Substitutions in a minibinder directed at a Spo0A C-terminal domain-containing protein

Target sequence: MDKQTNIALRKTLDQIGASHSLKGYTYTIRAIEKCLDDRDALRCVMKEIYAKIAEENGTTASKVERNIRNLIEVTWINGNVNAINEIFGYTVSTKKGKPTNSEFIAVITDFVSLHGQEIESDSYKWRE

Starting binder sequence: MSFRERLEIVAKKHGSQPDDLEELGQIPEEPKPPKEKTPEQQKSYALIKDAQQAYRDYKAEAAQ

A model of the two together, with the target as the first chain:
């Protein structure tokens, strides 16, 4: 994955308030990198994505899945509701639950694919 | 009481898995209170808060 796209991805996660204290932060970046680099990964064989990340990090696929799920849970409690609503198309007031790992990864992948250049250059206009 | 034993109590209270709670209990960020949160977010808030308290209680006991 190119450097500009990696920067845009990190800026997007930071904008929604994803916690750097959680292992899922890095694993989510890695999962999205794989989705952007390999179009077949966008068919959401999440089991394969978890296994590859686990191998790279000396852990298990089960722990990778759990760490990403924990990231999402903390983000939905503590994160920037305006940015989350902009990316995922709903608000806290709609009472929609948090996304699955697959939904979280797919939606952010699509968002960065569409807006990455603007995000990387700080020209993307986030809603207040 | 070990950290794991404390998490098993929290997990049973919330219908969760103790393996999920080990990381959540150790994050330094305080969760935001559930004012104007969905029922799902309220459950998540309570779970994370209890997991963090279990970690703090474990540390406090181990320091004595």
């Amino acid at each position: 994955m190119d450097k500009q796209t990696n920067i845009a991805l990190r800026k997007t996660l930071d904008q929604i308030g994803a916690s750097h204290s959680l292992k899922g932060y890095t694993y989510t970046i890695r999962a999205i990198e794989k989705c952007l680099d390999d179009r077949d990964a966008l068919r959401c064989v999440m089991k394969e994505i978890y296994a590859k990340i686990a191998e790279e990090n000396g852990t298990t696929a089960s722990k990778v899945e759990r760490n990403i799920r924990n990231l999402i849970e903390v983000t939905w409690i503590n994160g920037n509701v305006n940015a989350i609503n902009e990316i995922f198309g709903y608000t806290v007031s709609t009472k929609k639950g948090k996304p699955t790992n697959s939904e979280f990864i797919a939606v952010i992948t699509d968002f960065v694919s569409l807006h990455g250049q603007e995000i990387e250059s700080d020209s993307y206009k986030w809603r207040e | 009481m070990s950290f794991r034993e404390r998490l098993e109590i929290v997990a049973k209270k919330h219908g969760s898995q103790p393996d999920d709670l080990e990381e959540l209990g150790q994050i330094p960020e305080e969760p935001k209170p559930p004012k104007e949160k969905t029922p799902e977010q309220q459950k998540s808030y309570a779970l994370i808060k209890d997991a963090q308290q279990a970690y703090r209680d474990y540390k406090a006991e181990a320091a004595q």

The site on the target, a bacterial sporulation initiation factor Spo0A C-terminal domain-containing protein, comprised loop residues Ser19, Ser21, Leu22, Thr94 and Gly97 and helical residues Lys23, Gly24, Arg66, Asn67, Arg69, Asn70, Glu73, Val74, Trp76, Ile77, Asn78 and Val81. The 64-residue binder met it with helix 2, helix 3 and the loop between them. All structures, and all gains, losses and neutral effects, were computed rather than measured. Each design was built on and compared with the baseline, the best design up to that point. Substitutions always refer to the binder.

(1) p.Pro31Ile replaced a loop proline that only grazed target Ile77 and Asn78. With this variant, the binder was predicted to bind more tightly, and it became the baseline. Ile31 lay against Asn78, while binder Lys32 lost some of its contact with that residue. The branched side chain probably filled the space better than the proline ring.

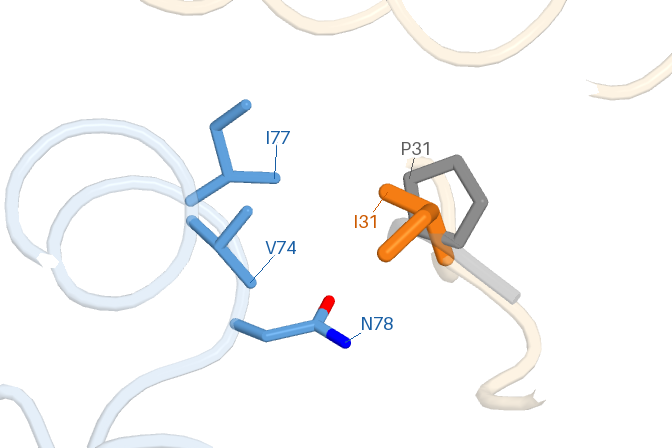
The p.Pro31Ile substitution near target Val74, Ile77 and Asn78, with the old side chain gray, the new one orange and target residues blue. Each close-up shows one of several predicted models, with close polar atoms joined by dashes; some don't hold up in repeat predictions, and the text doesn't count them.

(2) In p.Asp20Glu/p.Glu40Trp, Asp20 (helix 2) had formed salt bridges with target Arg66 and Arg69 and a backbone hydrogen bond to Asn70. Glu40 (helix 3) had touched target Gly97 and paired with Lys98. The predicted direction of binding was upward, and both substitutions were carried forward. Glu20 kept the salt bridges but not the Asn70 bond, and Trp40 rested on target Trp76, Gly97 and Lys98. Binder Asp19 exchanged a salt bridge with Arg66 for a backbone hydrogen bond. Aromatic burial and the longer acid may each have helped, but neither was tested alone.

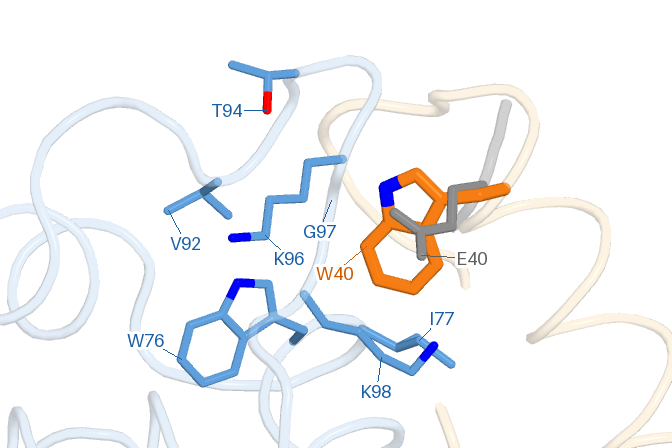
The p.Glu40Trp substitution near target Trp76, Gly97 and Lys98.

(3) p.Lys32His/p.Ser44Tyr altered loop residue Lys32, whose backbone bonded to target Asn78, and Ser44 (helix 3), which hydrogen-bonded to target Glu73 and touched Ile77. Computationally, this binder compared very unfavorably with the baseline. His32 retained the backbone bond, whereas Tyr44 still touched Glu73 but lost the hydrogen bond and the Ile77 contact. A ring too large for the serine's niche was a plausible cause, although the substitutions were not separated.

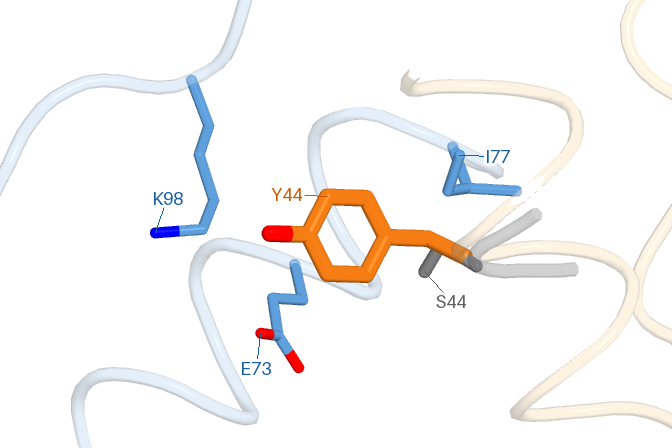
The p.Ser44Tyr substitution near target Glu73, Ile77 and Lys98.

(4) p.Glu20Arg reversed the charge of the residue paired with target Arg66 and Arg69. Once it was made, the modelled interaction was weakened. Arg20 found hydrogen bonds to target Asn70 and a salt bridge with Glu73, but sat close to the like-charged Arg69, and binder Asp19 lost its bond to Arg66. The new partners apparently did not repay the loss of the original ion pairs.

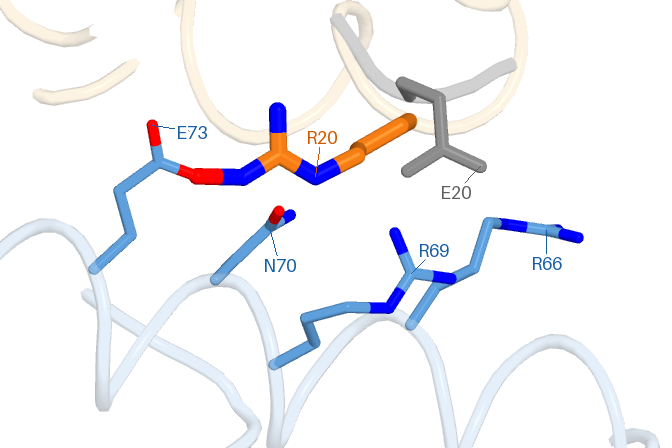
The p.Glu20Arg substitution near target Arg66, Arg69, Asn70 and Glu73.

(5) p.Glu23Leu changed a helix 2 residue that lay against target Leu22 and hydrogen-bonded to Asn70 and the Lys23 backbone. The variant was predicted to bind far more loosely and could not be placed reliably on the target. Leucine's side chain cannot accept hydrogen bonds, which suggested that the carboxylate had anchored the helix.

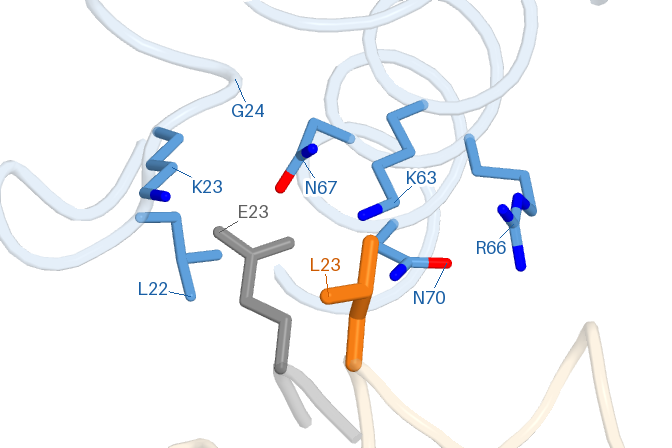
The p.Glu23Leu substitution near target Leu22, Lys23, Asn67 and Asn70.

(6) p.Ile27Asp replaced a loop residue in contact with target Leu22. Predicted binding moved upward, and this design became the baseline. Asp27 kept the Leu22 contact and hydrogen-bonded to target Ser21, which binder Glu29 released. Binder Ile31 also gained contact with target Val74 and Ile77. The short acid seemed to suit the serine-bearing target loop, and may have let the binder's loop settle closer.

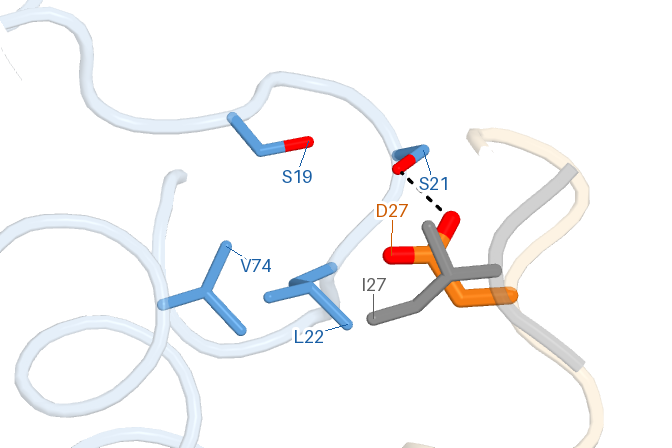
The p.Ile27Asp substitution near target Ser19, Ser21, Leu22 and Val74.

(7) p.Glu23Arg/p.Leu24Thr removed the carboxylate bonded to target Lys23 and Asn70, along with the adjacent leucine resting on Asn70. In the computation, this binder fared far worse than the baseline, and its position was uncertain. Loss of the hydrogen-bond acceptor at position 23 could have sufficed, as in design 5, leaving the effect of Thr24 unknown.

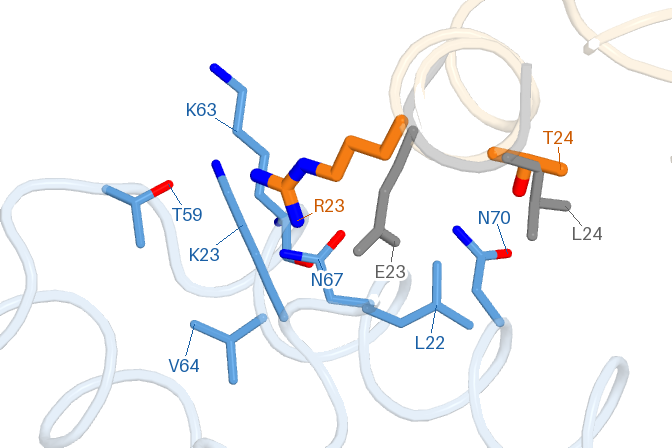
The p.Glu23Arg/p.Leu24Thr variant overlaid on the baseline pose, near target Leu22, Lys23, Asn67 and Asn70.

(8) p.Tyr45Glu changed a helix 3 residue that only brushed target Ile77. The predicted interaction was severely undermined, and no dependable binding arrangement emerged. So light a contact did not explain the result. The ring may have supported the binder's own fold, or the added charge may have been unwelcome.

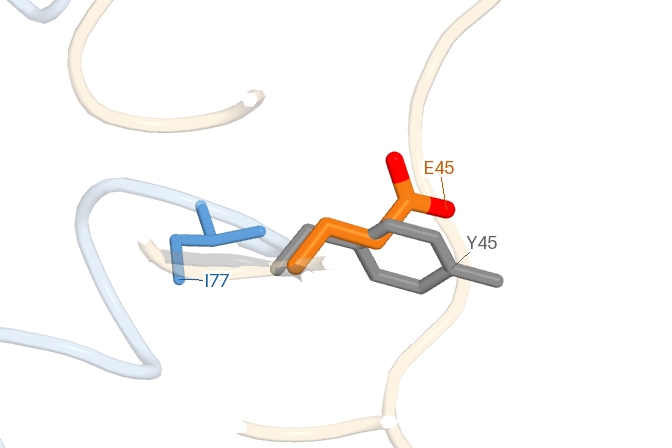
The p.Tyr45Glu variant overlaid on the baseline pose, near target Ile77.

(9) p.Pro28Asn replaced the loop proline lying against target Ser21. The resulting binder was expected to bind more loosely. Asn28 made no lasting target contact, and binder Glu23 lost its hold on target Leu22, Lys23 and Asn70. Proline's rigidity had probably helped to position the preceding helix.

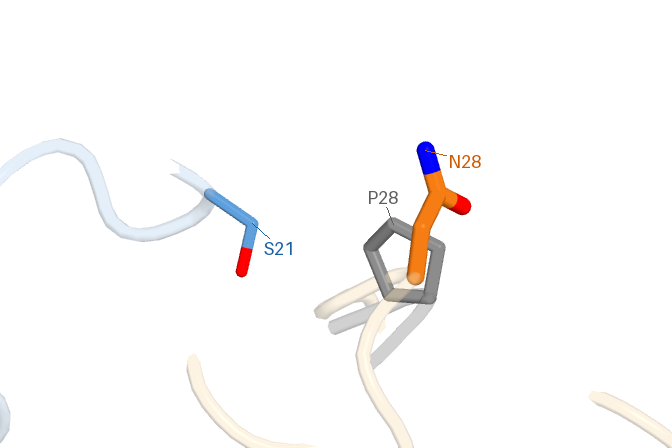
The p.Pro28Asn substitution near target Ser21.

(10) In p.Glu36Gln/p.Tyr45Met, loop residue Glu36 had rested on target Val81, and Tyr45 had skimmed Ile77. The computed trend in binding was steeply downward. Gln36 had no stable partner, while Met45 skimmed Ile77 as before. Farther away, binder Glu20 lost target Arg66 and binder Ile31 lost Val74. The binder appeared to have shifted, and either substitution could have been responsible.

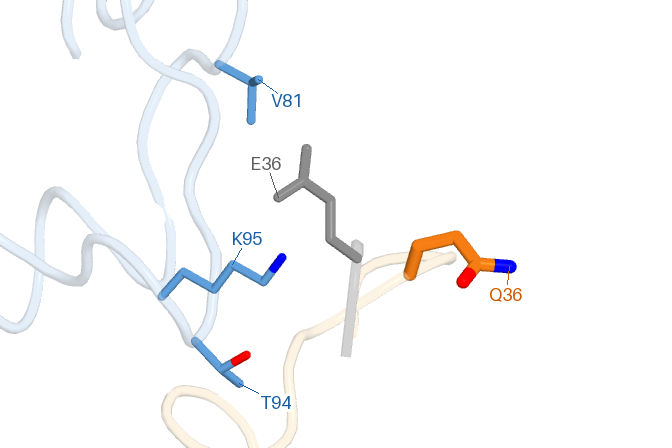
The p.Glu36Gln substitution near target Val81, Thr94 and Lys95.

(11) p.Glu20Leu put a hydrocarbon side chain in place of the acid bridging target Arg66 and Arg69. Modelled binding compared very poorly with the baseline. Leu20 still touched Arg66, but the salt bridges and the backbone bond from binder Asp19 were gone. Unlike arginine in design 4, leucine offered no substitute polar contacts, which may explain the larger loss.

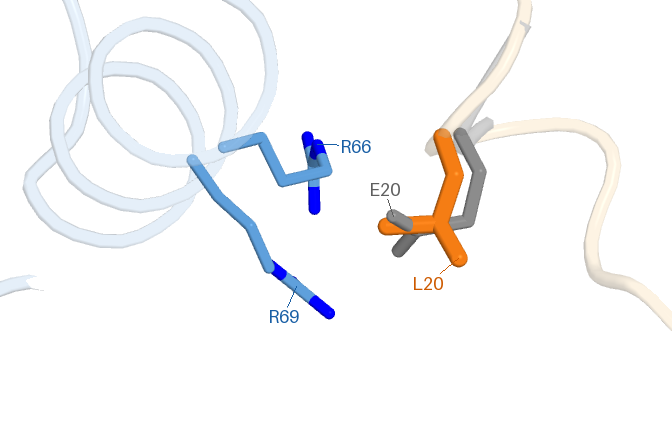
The p.Glu20Leu substitution near target Arg66 and Arg69.

(12) p.Glu23Lys/p.Leu24Ala altered the glutamate held by target Leu22, Lys23 and Asn70 and the leucine beside Asn70. With these substitutions, the interaction was predicted to be greatly weakened, and the binder's placement was unresolved. Lysine, like leucine and arginine, could not stand in as a hydrogen-bond acceptor, which was a likely cause. The contribution of Ala24 was not isolated.

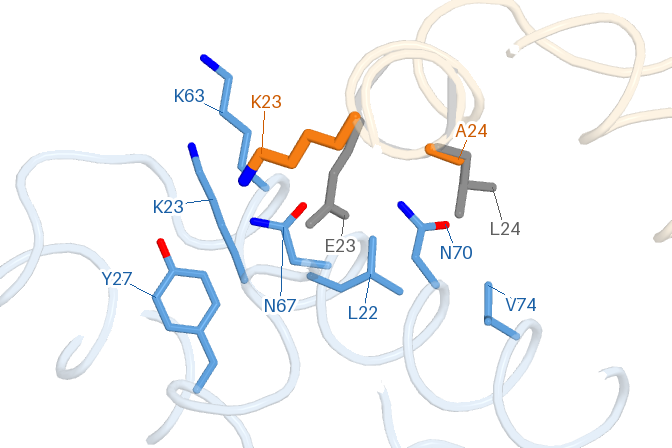
The p.Glu23Lys/p.Leu24Ala variant overlaid on the baseline pose, near target Leu22, Lys23, Asn70 and Val74.

(13) p.Lys32Gln/p.Lys35Glu changed loop residues Lys32, bonded through its backbone to target Asn78, and Lys35, which had no regular partner. The variant was predicted to bind about as before, and the baseline was retained. Gln32 preserved the bond, Glu35 stayed free, and binder Glu29 gained contact with target Ser21. The tolerance was consistent with a bond that required only the main chain.

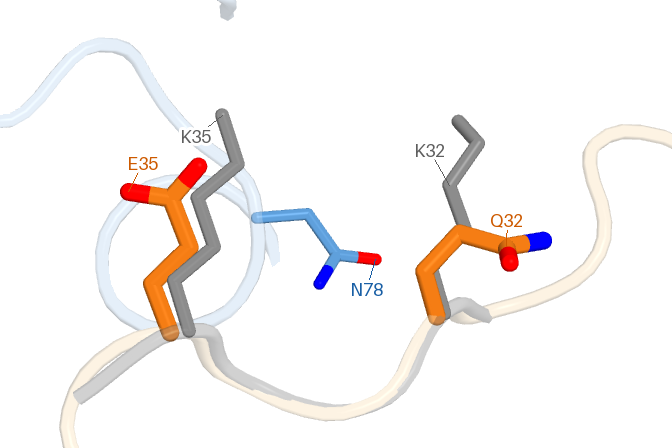
The p.Lys32Gln/p.Lys35Glu substitutions near target Asn78.

(14) p.Thr38Met lengthened a loop residue that had no persistent target contact. Predicted binding moved in neither direction, and the substitution was not kept. Met38 likewise found no partner, so its added hydrophobic surface presumably went unused.

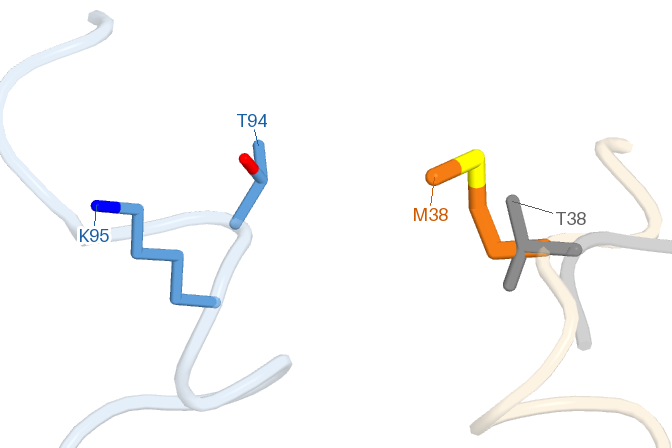
The p.Thr38Met substitution near target Thr94 and Lys95.

(15) p.Glu23Phe/p.Glu36Leu replaced the glutamate bonded to target Lys23 and Asn70 and the one touching Val81. Computationally, the binder performed far below the baseline and had no well-defined position. An aromatic ring could not supply the hydrogen bonds of Glu23, which may alone have accounted for the result and masked any effect of Leu36.

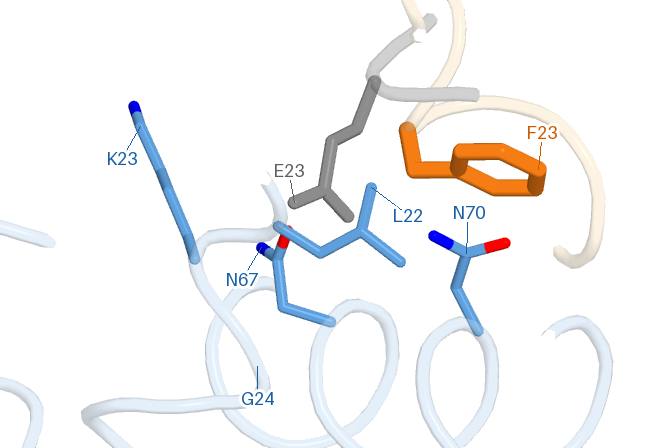
The p.Glu23Phe substitution near target Leu22, Lys23, Gly24, Asn67 and Asn70.

(16) In p.Asp19Ser/p.Glu36Ala, Asp19 (helix 2) had bonded through its backbone to target Arg66, and Glu36 had touched Val81. The modelled interaction was badly undermined, with no trustworthy placement. Both lost acids had lain near basic target residues, so weaker electrostatic attraction was possible, but the individual effects remained unknown.

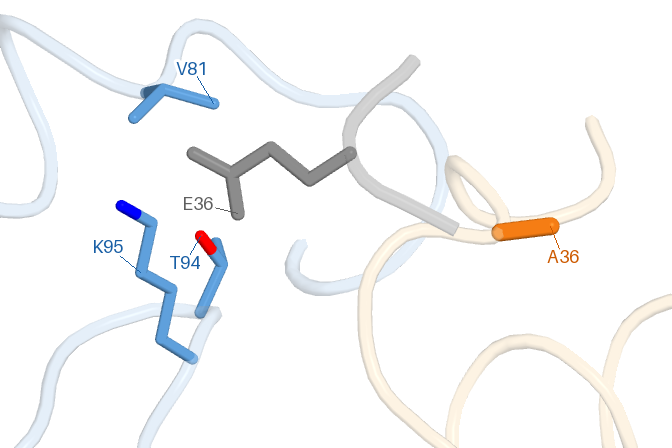
The p.Glu36Ala substitution, with the variant overlaid on the baseline pose, near target Val81, Thr94 and Lys95.

(17) p.Leu24Ile exchanged the helix 2 leucine resting on target Asn70 for its isomer. The binder was expected to bind much as before, and the baseline stood. Ile24 kept the Asn70 contact and also reached target Val74. Similar size and hydrophobicity probably made the residues interchangeable here.

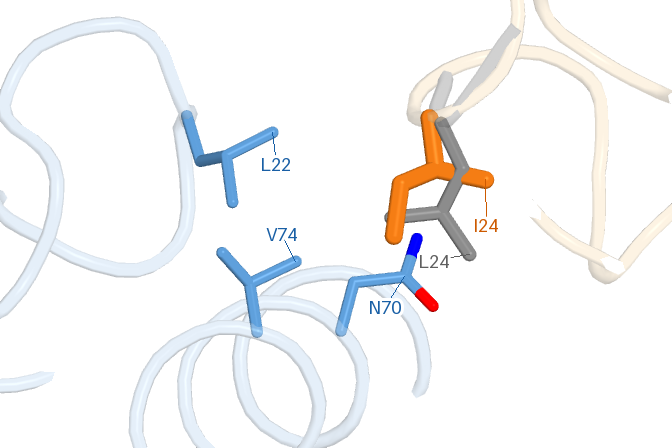
The p.Leu24Ile substitution near target Leu22, Asn70 and Val74.

(18) p.Glu20Arg, now on the baseline containing Asp27, again replaced the partner of target Arg66 and Arg69. The predicted direction was downward. Arg20 paired with target Glu73 and bonded through its backbone to Asn70, and binder Ile48 gained contact with Glu73. As in design 4, the lost salt bridges and the like charge beside Arg69 seemed to outweigh these gains.

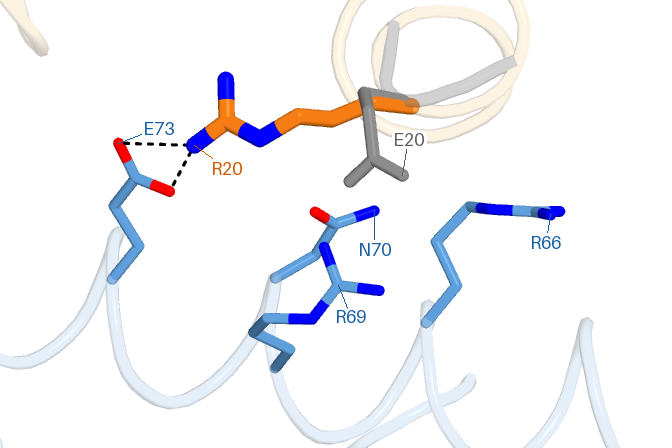
The p.Glu20Arg substitution near target Arg66, Arg69, Asn70 and Glu73.

The best design overall was design 6, carrying p.Asp20Glu/p.Ile27Asp/p.Pro31Ile/p.Glu40Trp. It was predicted to bind far better than the starting binder, with a confidently modelled interface.

Final binder sequence: MSFRERLEIVAKKHGSQPDELEELGQDPEEIKPPKEKTPWQQKSYALIKDAQQAYRDYKAEAAQ

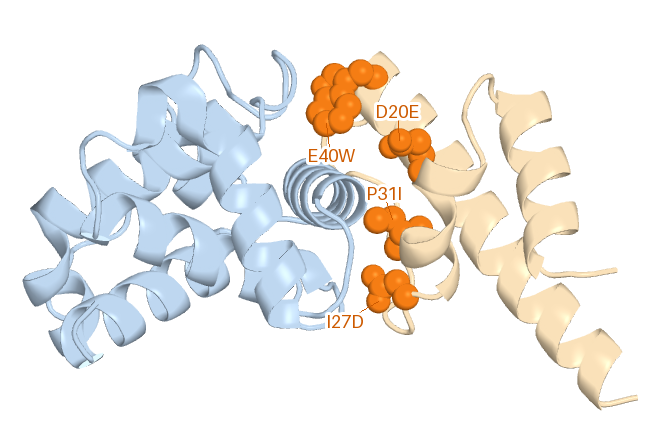
The final complex, with the target pale blue, the binder pale orange and side chains differing from the start as orange spheres.

Overall, the predictions favored acids on binder helix 2: Glu20 facing target Arg66 and Arg69, and Glu23 bonding to target Asn70 and the Lys23 backbone. Basic or hydrophobic replacements were disfavored at both positions, while position 24 accepted leucine or isoleucine. In the loop, they favored Asp27 and a rigid Pro28 beside target Ser21, and a branched hydrophobe at position 31 against target Val74, Ile77 and Asn78. Binder positions 32, 35 and 38 tolerated the substitutions of designs 13 and 14.

On helix 3, the favored arrangement placed Trp40 against target Trp76 and Gly97 and a small hydroxyl-bearing residue, Ser44, against target Glu73, although the evidence for both came from paired substitutions. The predictions also favored keeping Tyr45 despite its slight contact and, less certainly, Asp19 and Glu36. The changes to avoid were removing the helix 2 acids, replacing Pro28, putting an acid at position 45 and, probably, adding bulk at position 44.